# A minibinder interface with polyketide cyclase

The target was polyketide cyclase from *Paracoccus*.

Target sequence: MPAATPLAMIPGREDRAMSLIRDFWTAMNGNEWAAVAEHFLTDDFVGIWPQTGEIFRGREAFVAANASLAGQHGWLFEVMRVVTEGDHAASDVRVMQRDLHMIARAASFHDIRDGKICKQVEFWSYPNSIPEWRRGVLESDPNLAKF

Starting binder sequence: MSPEDAKKIAELIEGLLEEIEEEDDKEEIAALIHAFVEKHGGDSPAAAKVAKMIKGYVNALEMFMPWMDGDEAKEKAQYSLEGIVKDLKEIAAQ

Co-folded model of the target and the binder:
């Protein structure tokens, strides 16, 4: 390509990262963890859950962790936002378990190499009630602050 | 699964639901479900299939239990088990 080719005419790292992460979460909705791991993760993938200190080394560990929770099916992943910077991405994902009528949120940080995810740091959260000591201090509107 | 197997398993789960209703502690609710899976998961191929489903649900529940109180944990457990009972009763009626 000519040296003067505008940057906007060449897909950037952010565009590829955005597509990869959105496609990853779309594939997660199939609840086929091995297929997701093969297609989207590097062989040397490392996943981390800092809240428990757990580390998933490799595709098989990713599959084992998810299989222990999924059991059957019924997990849905709705991307609320993806932000990218070079070969890095963060995703804000609403996670539902339909058979338990549960809604949780995952904030994940992804490192990307060779078109796949090589590292993922993931934080889980769940709806909480407002503590009594600060009830009425802030505005509360479930429709504006949906979980 | 046969209608007879579905009816029997549904009745067992209804018994579990009664135990859960009387328990207010979230950790004990999870323990009741795990004990049910251990006790009945070997009764038949049909029971094993249902027990595997229940085990997946209680594992998923336990992932988020640190943020729940006993009322919420009970509600989530009941919702999933009641769904299984409904499905089994539909099979039993055929």
């Amino acid at each position: 390509m000519p040296a003067a080719t505008p940057l906007a005419m060449i897909p950037g790292r952010e565009d590829r990262a955005m597509s990869l992460i959105r496609d990853f979460w779309t594939a997660m909705n199939g609840n086929e963890w091995a297929a997701v791991a093969e297609h989207f993760l590097t062989d040397d993938f490392v996943g981390i859950w800092p809240q428990t200190g757990e580390i998933f080394r490799g595709r098989e560990a990713f599959v084992a962790a998810n299989a222990s929770l999924a059991g059957q099916h019924g997990w849905l992943f709705e991307v609320m936002r993806v932000v990218t910077e070079g070969d890095h991405a963060a995703s804000d994902v609403r996670v539902m378990q339909r058979d338990l009528h549960m809604i949780a949120r995952a904030a994940s940080f992804h490192d990307i190499r060779d078109g796949k995810i090589c590292k993922q740091v993931e934080f889980w959260s769940y709806p909480n009630s407002i503590p009594e000591w600060r009830r009425g201090v802030l505005e509360s509107d479930p429709n504006l602050a949906k979980f | 699964m046969s209608p007879e197997d579905a009816k029997k398993i549904a009745e067992l789960i209804e018994g579990l639901l009664e135990e859960i209703e009387e328990e207010d502690d979230k950790e004990e609710i999870a323990a009741l479900i795990h004990a049910f899976v251990e006790k009945h998961g070997g009764d038949s191929p049909a029971a094993a299939k249902v027990a595997k489903m229940i085990k997946g649900y209680v594992n998923a529940l336990e992932m988020f239990m640190p943020w729940m109180d006993g009322d919420e944990a009970k509600e989530k457990a009941q919702y999933s088990l009641e769904g299984i009972v409904k499905d089994l009763k539909e099979i039993a009626a055929q």

All structures and binding changes described here were computed predictions, not measurements.

## Helix 3 and the target's aromatic surface

In the first trial, swapping in A60V was predicted to leave a far weaker binder. Ala60, in the binder's helix 3, had rested against the target's Trp75, whereas the valine variant could not be placed reliably. The branched side chain may have needed more room than this site offered. The starting design remained the incumbent.

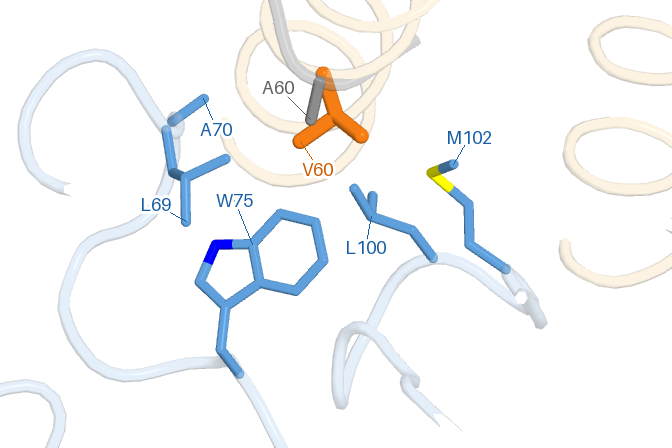
A60V near target Leu69 and Trp75, with the old side chain gray, the new one orange and target residues blue. These views use one predicted model apiece and draw its polar contacts as dashes; a bond that most other predictions lack is treated as absent in the text.

F64I+K76F was judged likely to be highly detrimental to binding. The binder's Phe64 had nestled among target Trp75, Met102, Ala104, Trp124 and Tyr126, while its Lys76, in helix 4, hydrogen-bonded to the backbone of target His101. No dependable complex emerged, and losing either the flat ring or the hydrogen-bond donor could have been responsible.

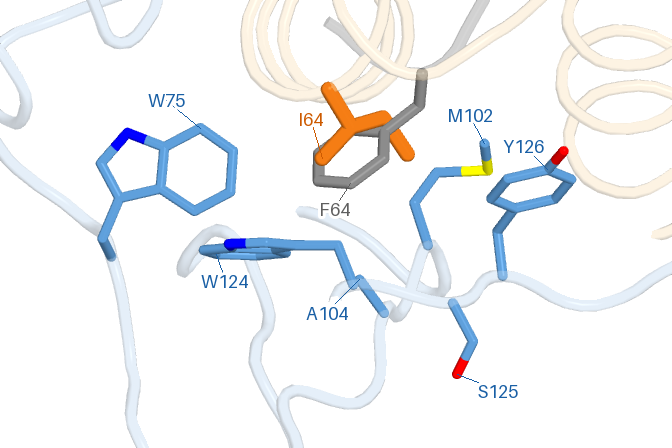
F64I among target Trp75, Met102, Trp124 and Tyr126.

N59R+A60L rendered the modelled binder much less sticky, with no clear docking position. The binder's Asn59 had hydrogen-bonded to the backbone of target Ser68. Arginine may have overreached that partner, or leucine may have crowded the alanine site.

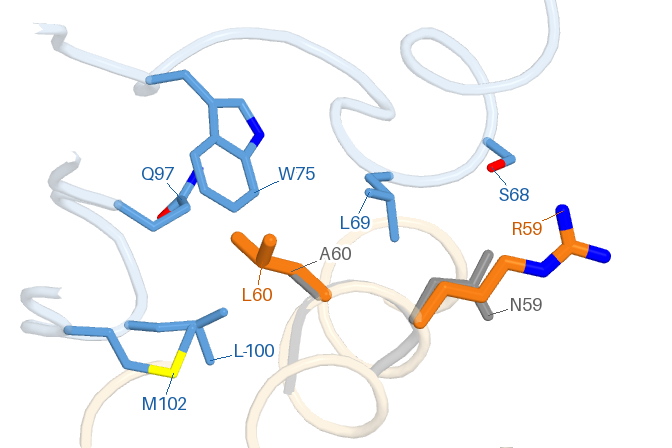
N59R+A60L laid onto the earlier design's pose, near target Ser68, Leu69 and Trp75.

## The polar edge and the hydrophobic center

The Y57D+Y79F variant showed far better predicted binding and became the incumbent. In helix 3, the binder's Tyr57 had hydrogen-bonded to target Asp99. Its replacement bonded to target Gln97 instead, although it brought a like charge close to Asp99. In helix 4, Phe79 kept the tyrosine's contacts with target Asp99, Leu100 and His101. The binder's Ala60, Leu61 and Met68 also gained contacts with target Gln97, Leu100 and Met102, respectively. This suggested closer seating, though neither mutation could be credited alone.

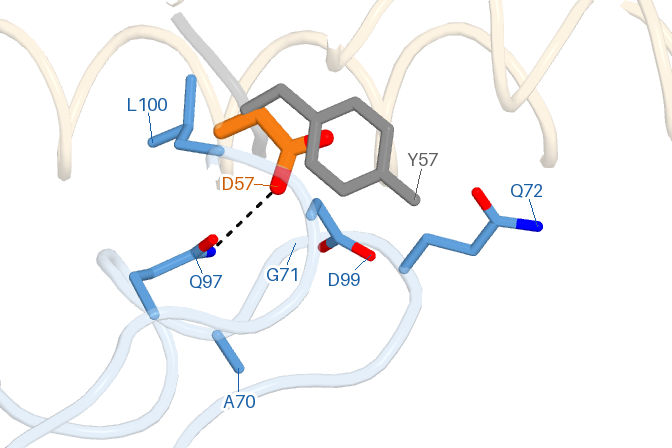
Y57D beside target Gln72, Gln97 and Asp99.

Against the target, M63A+E72N was predicted to perform far worse than the new incumbent. The binder's Met63 had lain against target Trp49, Leu69 and Trp124, and its Glu72 had hydrogen-bonded to target Tyr126. Shortening both plausibly cost hydrophobic packing and a polar anchor, but the complex was too uncertain to tell.

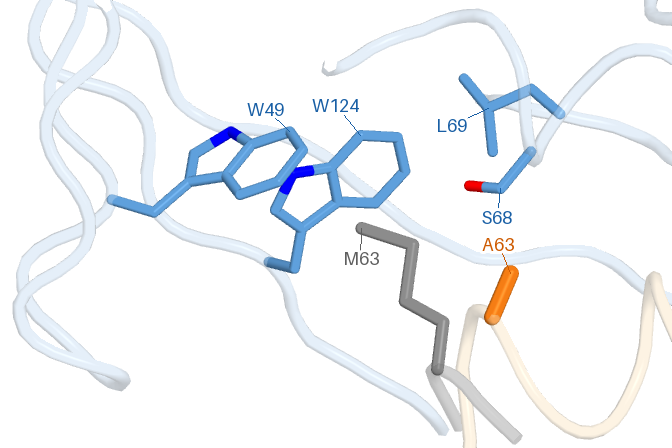
M63A near target Trp49, Leu69 and Trp124.

Introducing F64M+K76R was expected to weaken binding greatly, and gave no trustworthy placement. Both mutations were conservative, yet flexible methionine may have substituted poorly for the binder's Phe64 among the target's aromatic rings. Equally, arginine's broader tip may not have fitted where the binder's Lys76 met target Leu100 and the His101 backbone.

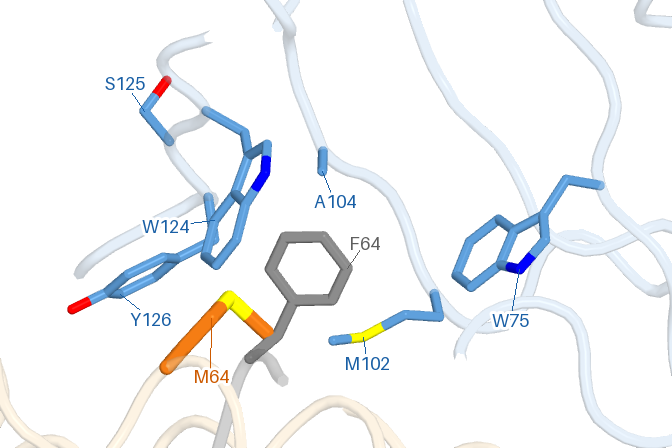
F64M among target Trp75, Ala104, Trp124 and Tyr126.

M63Y alone was likely to be very harmful to binding. The binder's new tyrosine still touched target Trp49 and Trp124 but lost Leu69, and the binder's nearby Trp67 lost its own contact with Trp124. A rigid ring apparently could not follow this surface as methionine had.

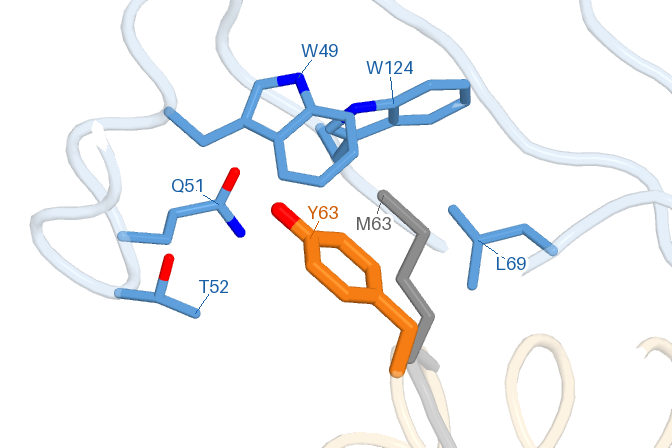
M63Y beside target Trp49, Leu69 and Trp124.

M63A+F79Y made the binder much less sticky in the prediction, leaving its position unresolved. Restoring tyrosine added only a hydroxyl near target Asp99 to His101, whereas alanine removed most of the binder's Met63. That truncation, common to two unfavorable pairs, was the likelier cause, although it was never tested alone.

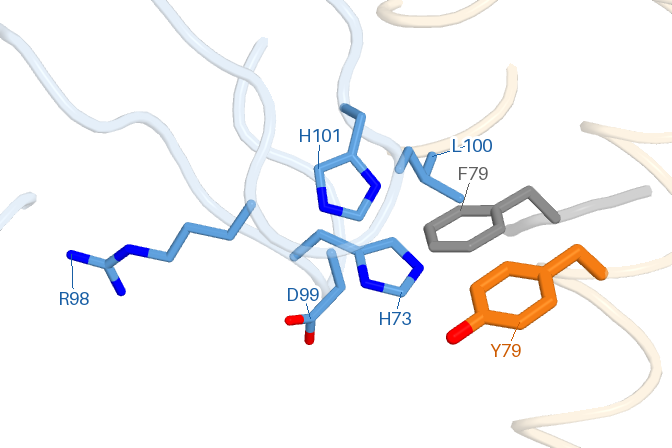
F79Y near target Asp99, Leu100 and His101.

## The flanks at target His101 and Tyr126

The F79R variant showed better computed binding and was carried forward. The binder's Phe79 had lain across target Asp99, Leu100 and His101, while arginine concentrated on His101, both touching it and forming a hydrogen bond. The binder's Trp67 also reached target Asn128. Position 79 seemed to suit a long side chain with a polar tip.

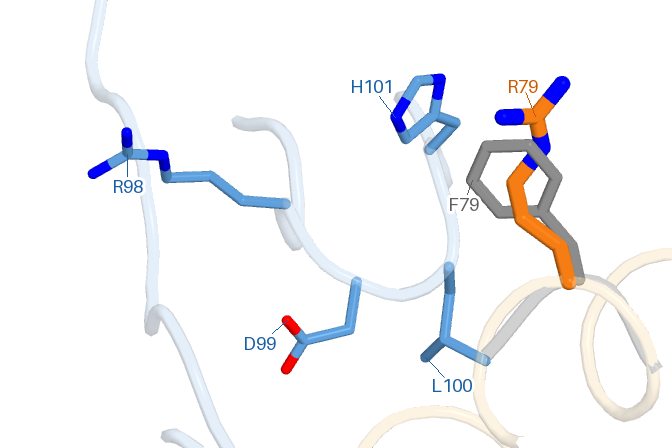
F79R beside target Asp99, Leu100 and His101.

W67T performed far worse than this incumbent in the binding prediction. The binder's Trp67, at the end of helix 3, had spanned target Trp124, Tyr126 and Asn128, but threonine reached only Tyr126. That tyrosine also lost its contact with binder Met68 and its hydrogen bond to binder Glu72, suggesting that the broad indole supported the whole patch.

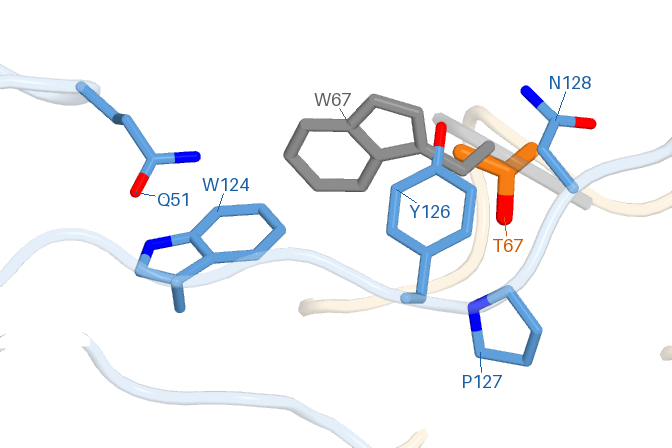
W67T near target Trp124, Tyr126 and Asn128.

Swapping in M63Y+R79K was predicted to give a much weaker binder. It docked differently: its Tyr63 met target Asp23 and Phe40, away from the methionine's site, and its Lys79 found no lasting partner in place of target His101. Since M63Y had already been unfavorable alone, the trial said little about lysine.

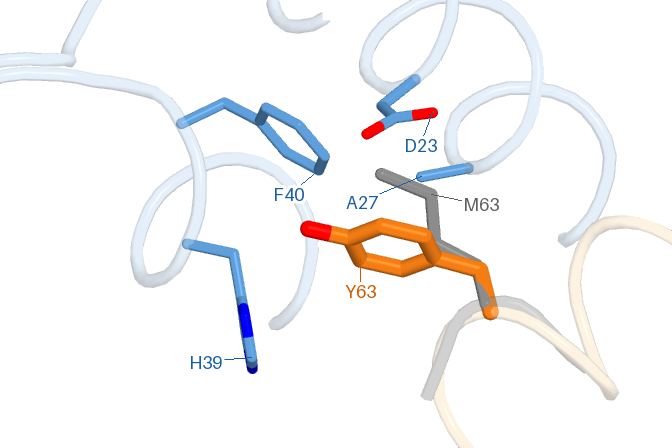
M63Y near target Asp23 and Phe40, with the old binder laid onto the new pose.

## In and around the contact face

E22L was likely to be about neutral for binding, and was not kept. Neither glutamate nor leucine at this position in the binder's helix 1 made sustained contact with the target, consistent with the lack of effect.

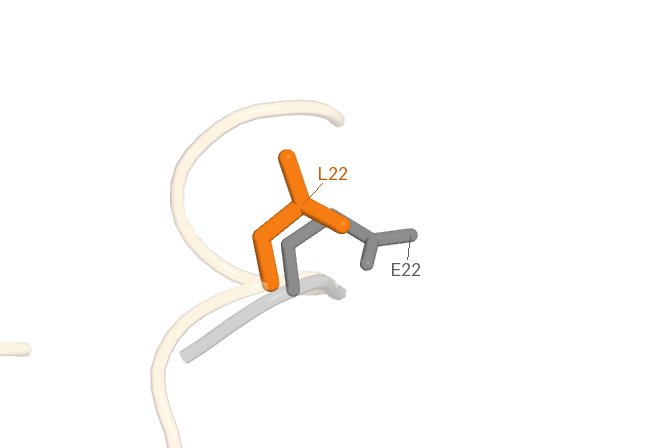
E22L, with no target residue close enough to be drawn.

L61H+I84M rendered the modelled binder far less sticky, with no reliable docking. The binder's Leu61 had touched target Leu100, while its Ile84, in helix 4, only grazed target Gln72. Polar histidine may have spoiled the pairing of the leucines, though methionine could also have disturbed the binder's own packing.

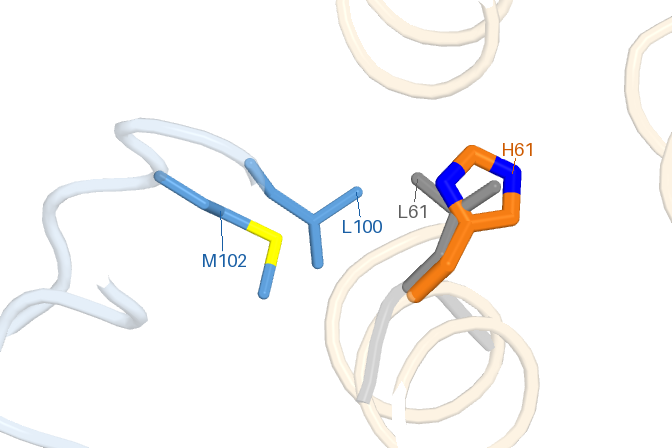
L61H laid onto the earlier design's pose, near target Leu100 and Met102.

The G56N+M68R variant showed much poorer predicted binding and no convincing complex. The binder's Gly56 had skimmed target Ser68, Leu69, Gly71 and Gln97, perhaps leaving no space for a side chain. Its loop residue Met68 had leaned on target Met102 and Tyr126, a largely nonpolar setting that may have resisted a charge.

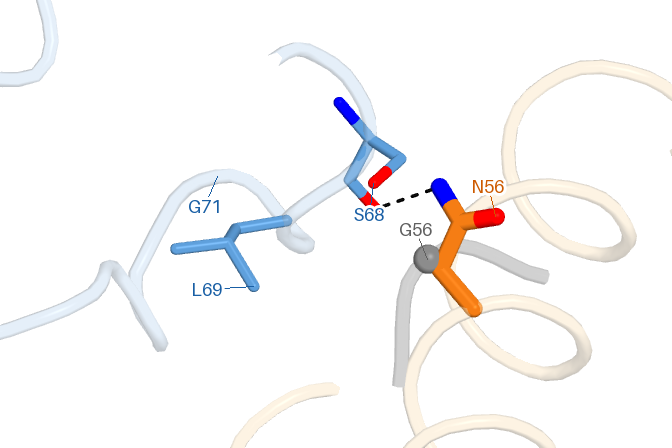
G56N beside target Ser68, Leu69 and Gly71.

## The surface from target Gln97 to Met102

Against the target, A60R was computed to perform far worse than the incumbent. The binder's Ala60 had touched target Leu69, Trp75 and Gln97. Arginine kept these partners and added hydrogen bonds to the backbone of target Leu69 and Gly74, so its own contacts did not explain the result. However, binder Asp57 and Leu61 parted from target Asp99 and Leu100, suggesting that its bulk displaced helix 3.

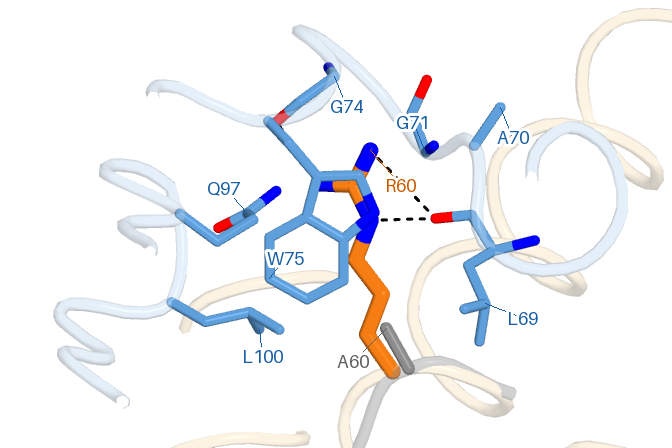
A60R among target Leu69, Gly74, Trp75 and Gln97.

Introducing A35E+D57N was predicted to strengthen binding, and this variant became the incumbent. The binder's Asn57 kept the hydrogen bond to target Gln97 and replaced the like-charge encounter with target Asp99 by another hydrogen bond. Position 35, in the binder's helix 2, made no persistent target contact before or after. Relief of repulsion was therefore the likelier explanation, although the mutations were not separated.

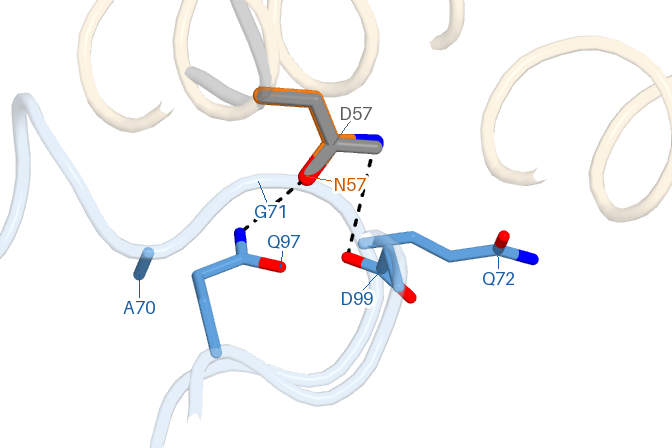
D57N beside target Gln97 and Asp99.

Relative to that incumbent, M53T+K76N was likely to be strongly detrimental to binding. In helix 3, the binder's Thr53 kept methionine's contact with target Gln72 and added Gly71. Its Asn76 merely brushed target Leu100 and Met102, against which lysine had rested. The loss of lysine's long hydrocarbon stem offered a plausible, unproven cause.

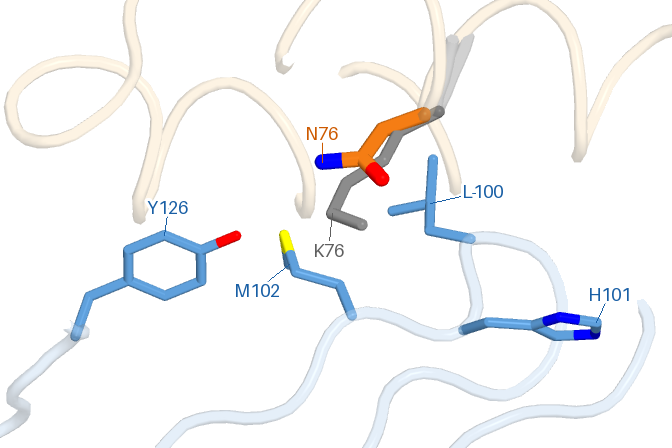
K76N near target Leu100, Met102 and Tyr126.

A60F+M63L left the binder much less sticky in the prediction. Its Phe60 reached target Leu100 and Met102 but lost Leu69, while its Leu63 kept only target Trp124, giving up Trp49 and Leu69. Crowding at the first position, shorter reach at the second, or both may have been responsible.

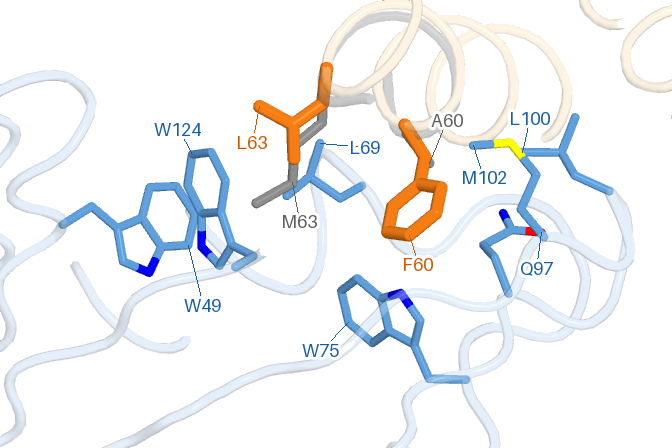
A60F+M63L among target Trp49, Leu69, Trp75 and Trp124.

## What the target's surface favored

The best design overall came from the A35E+D57N trial. It differed from the start by A35E+Y57N+Y79R and was predicted to bind far better, with a confidently modelled interface.

Final binder sequence: MSPEDAKKIAELIEGLLEEIEEEDDKEEIAALIHEFVEKHGGDSPAAAKVAKMIKGNVNALEMFMPWMDGDEAKEKAQRSLEGIVKDLKEIAAQ

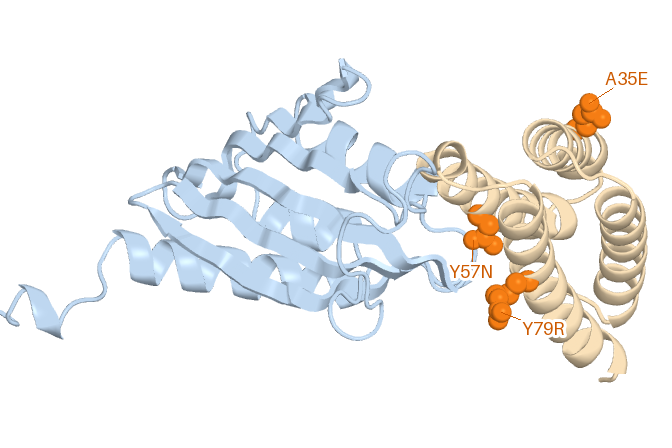
The final complex, with the target pale blue, the binder pale orange and side chains that differ from the start as orange spheres.

The predictions favored a hydrophobic center on the binder's helix 3: tiny Ala60 against target Trp75, flexible Met63 across target Trp49, Leu69 and Trp124, and aromatic Phe64 and Trp67 against target Trp124 and Tyr126. Around it, they favored a neutral amide at binder position 57, facing target Gln97 and Asp99, and arginine at 79, beside target His101.

Single mutations supported the choices at binder positions 60, 63, 67 and 79. The case for Asn57, and for retaining the binder's Gly56, Asn59, Leu61, Phe64, Met68, Glu72 and Lys76, rested on paired mutations and modelled contacts. The predictions argued against enlarging position 60, stiffening or shortening 63 and shrinking 67, and more tentatively against removing the ring at 64, shortening 76 or placing a negative charge beside the target's Asp99.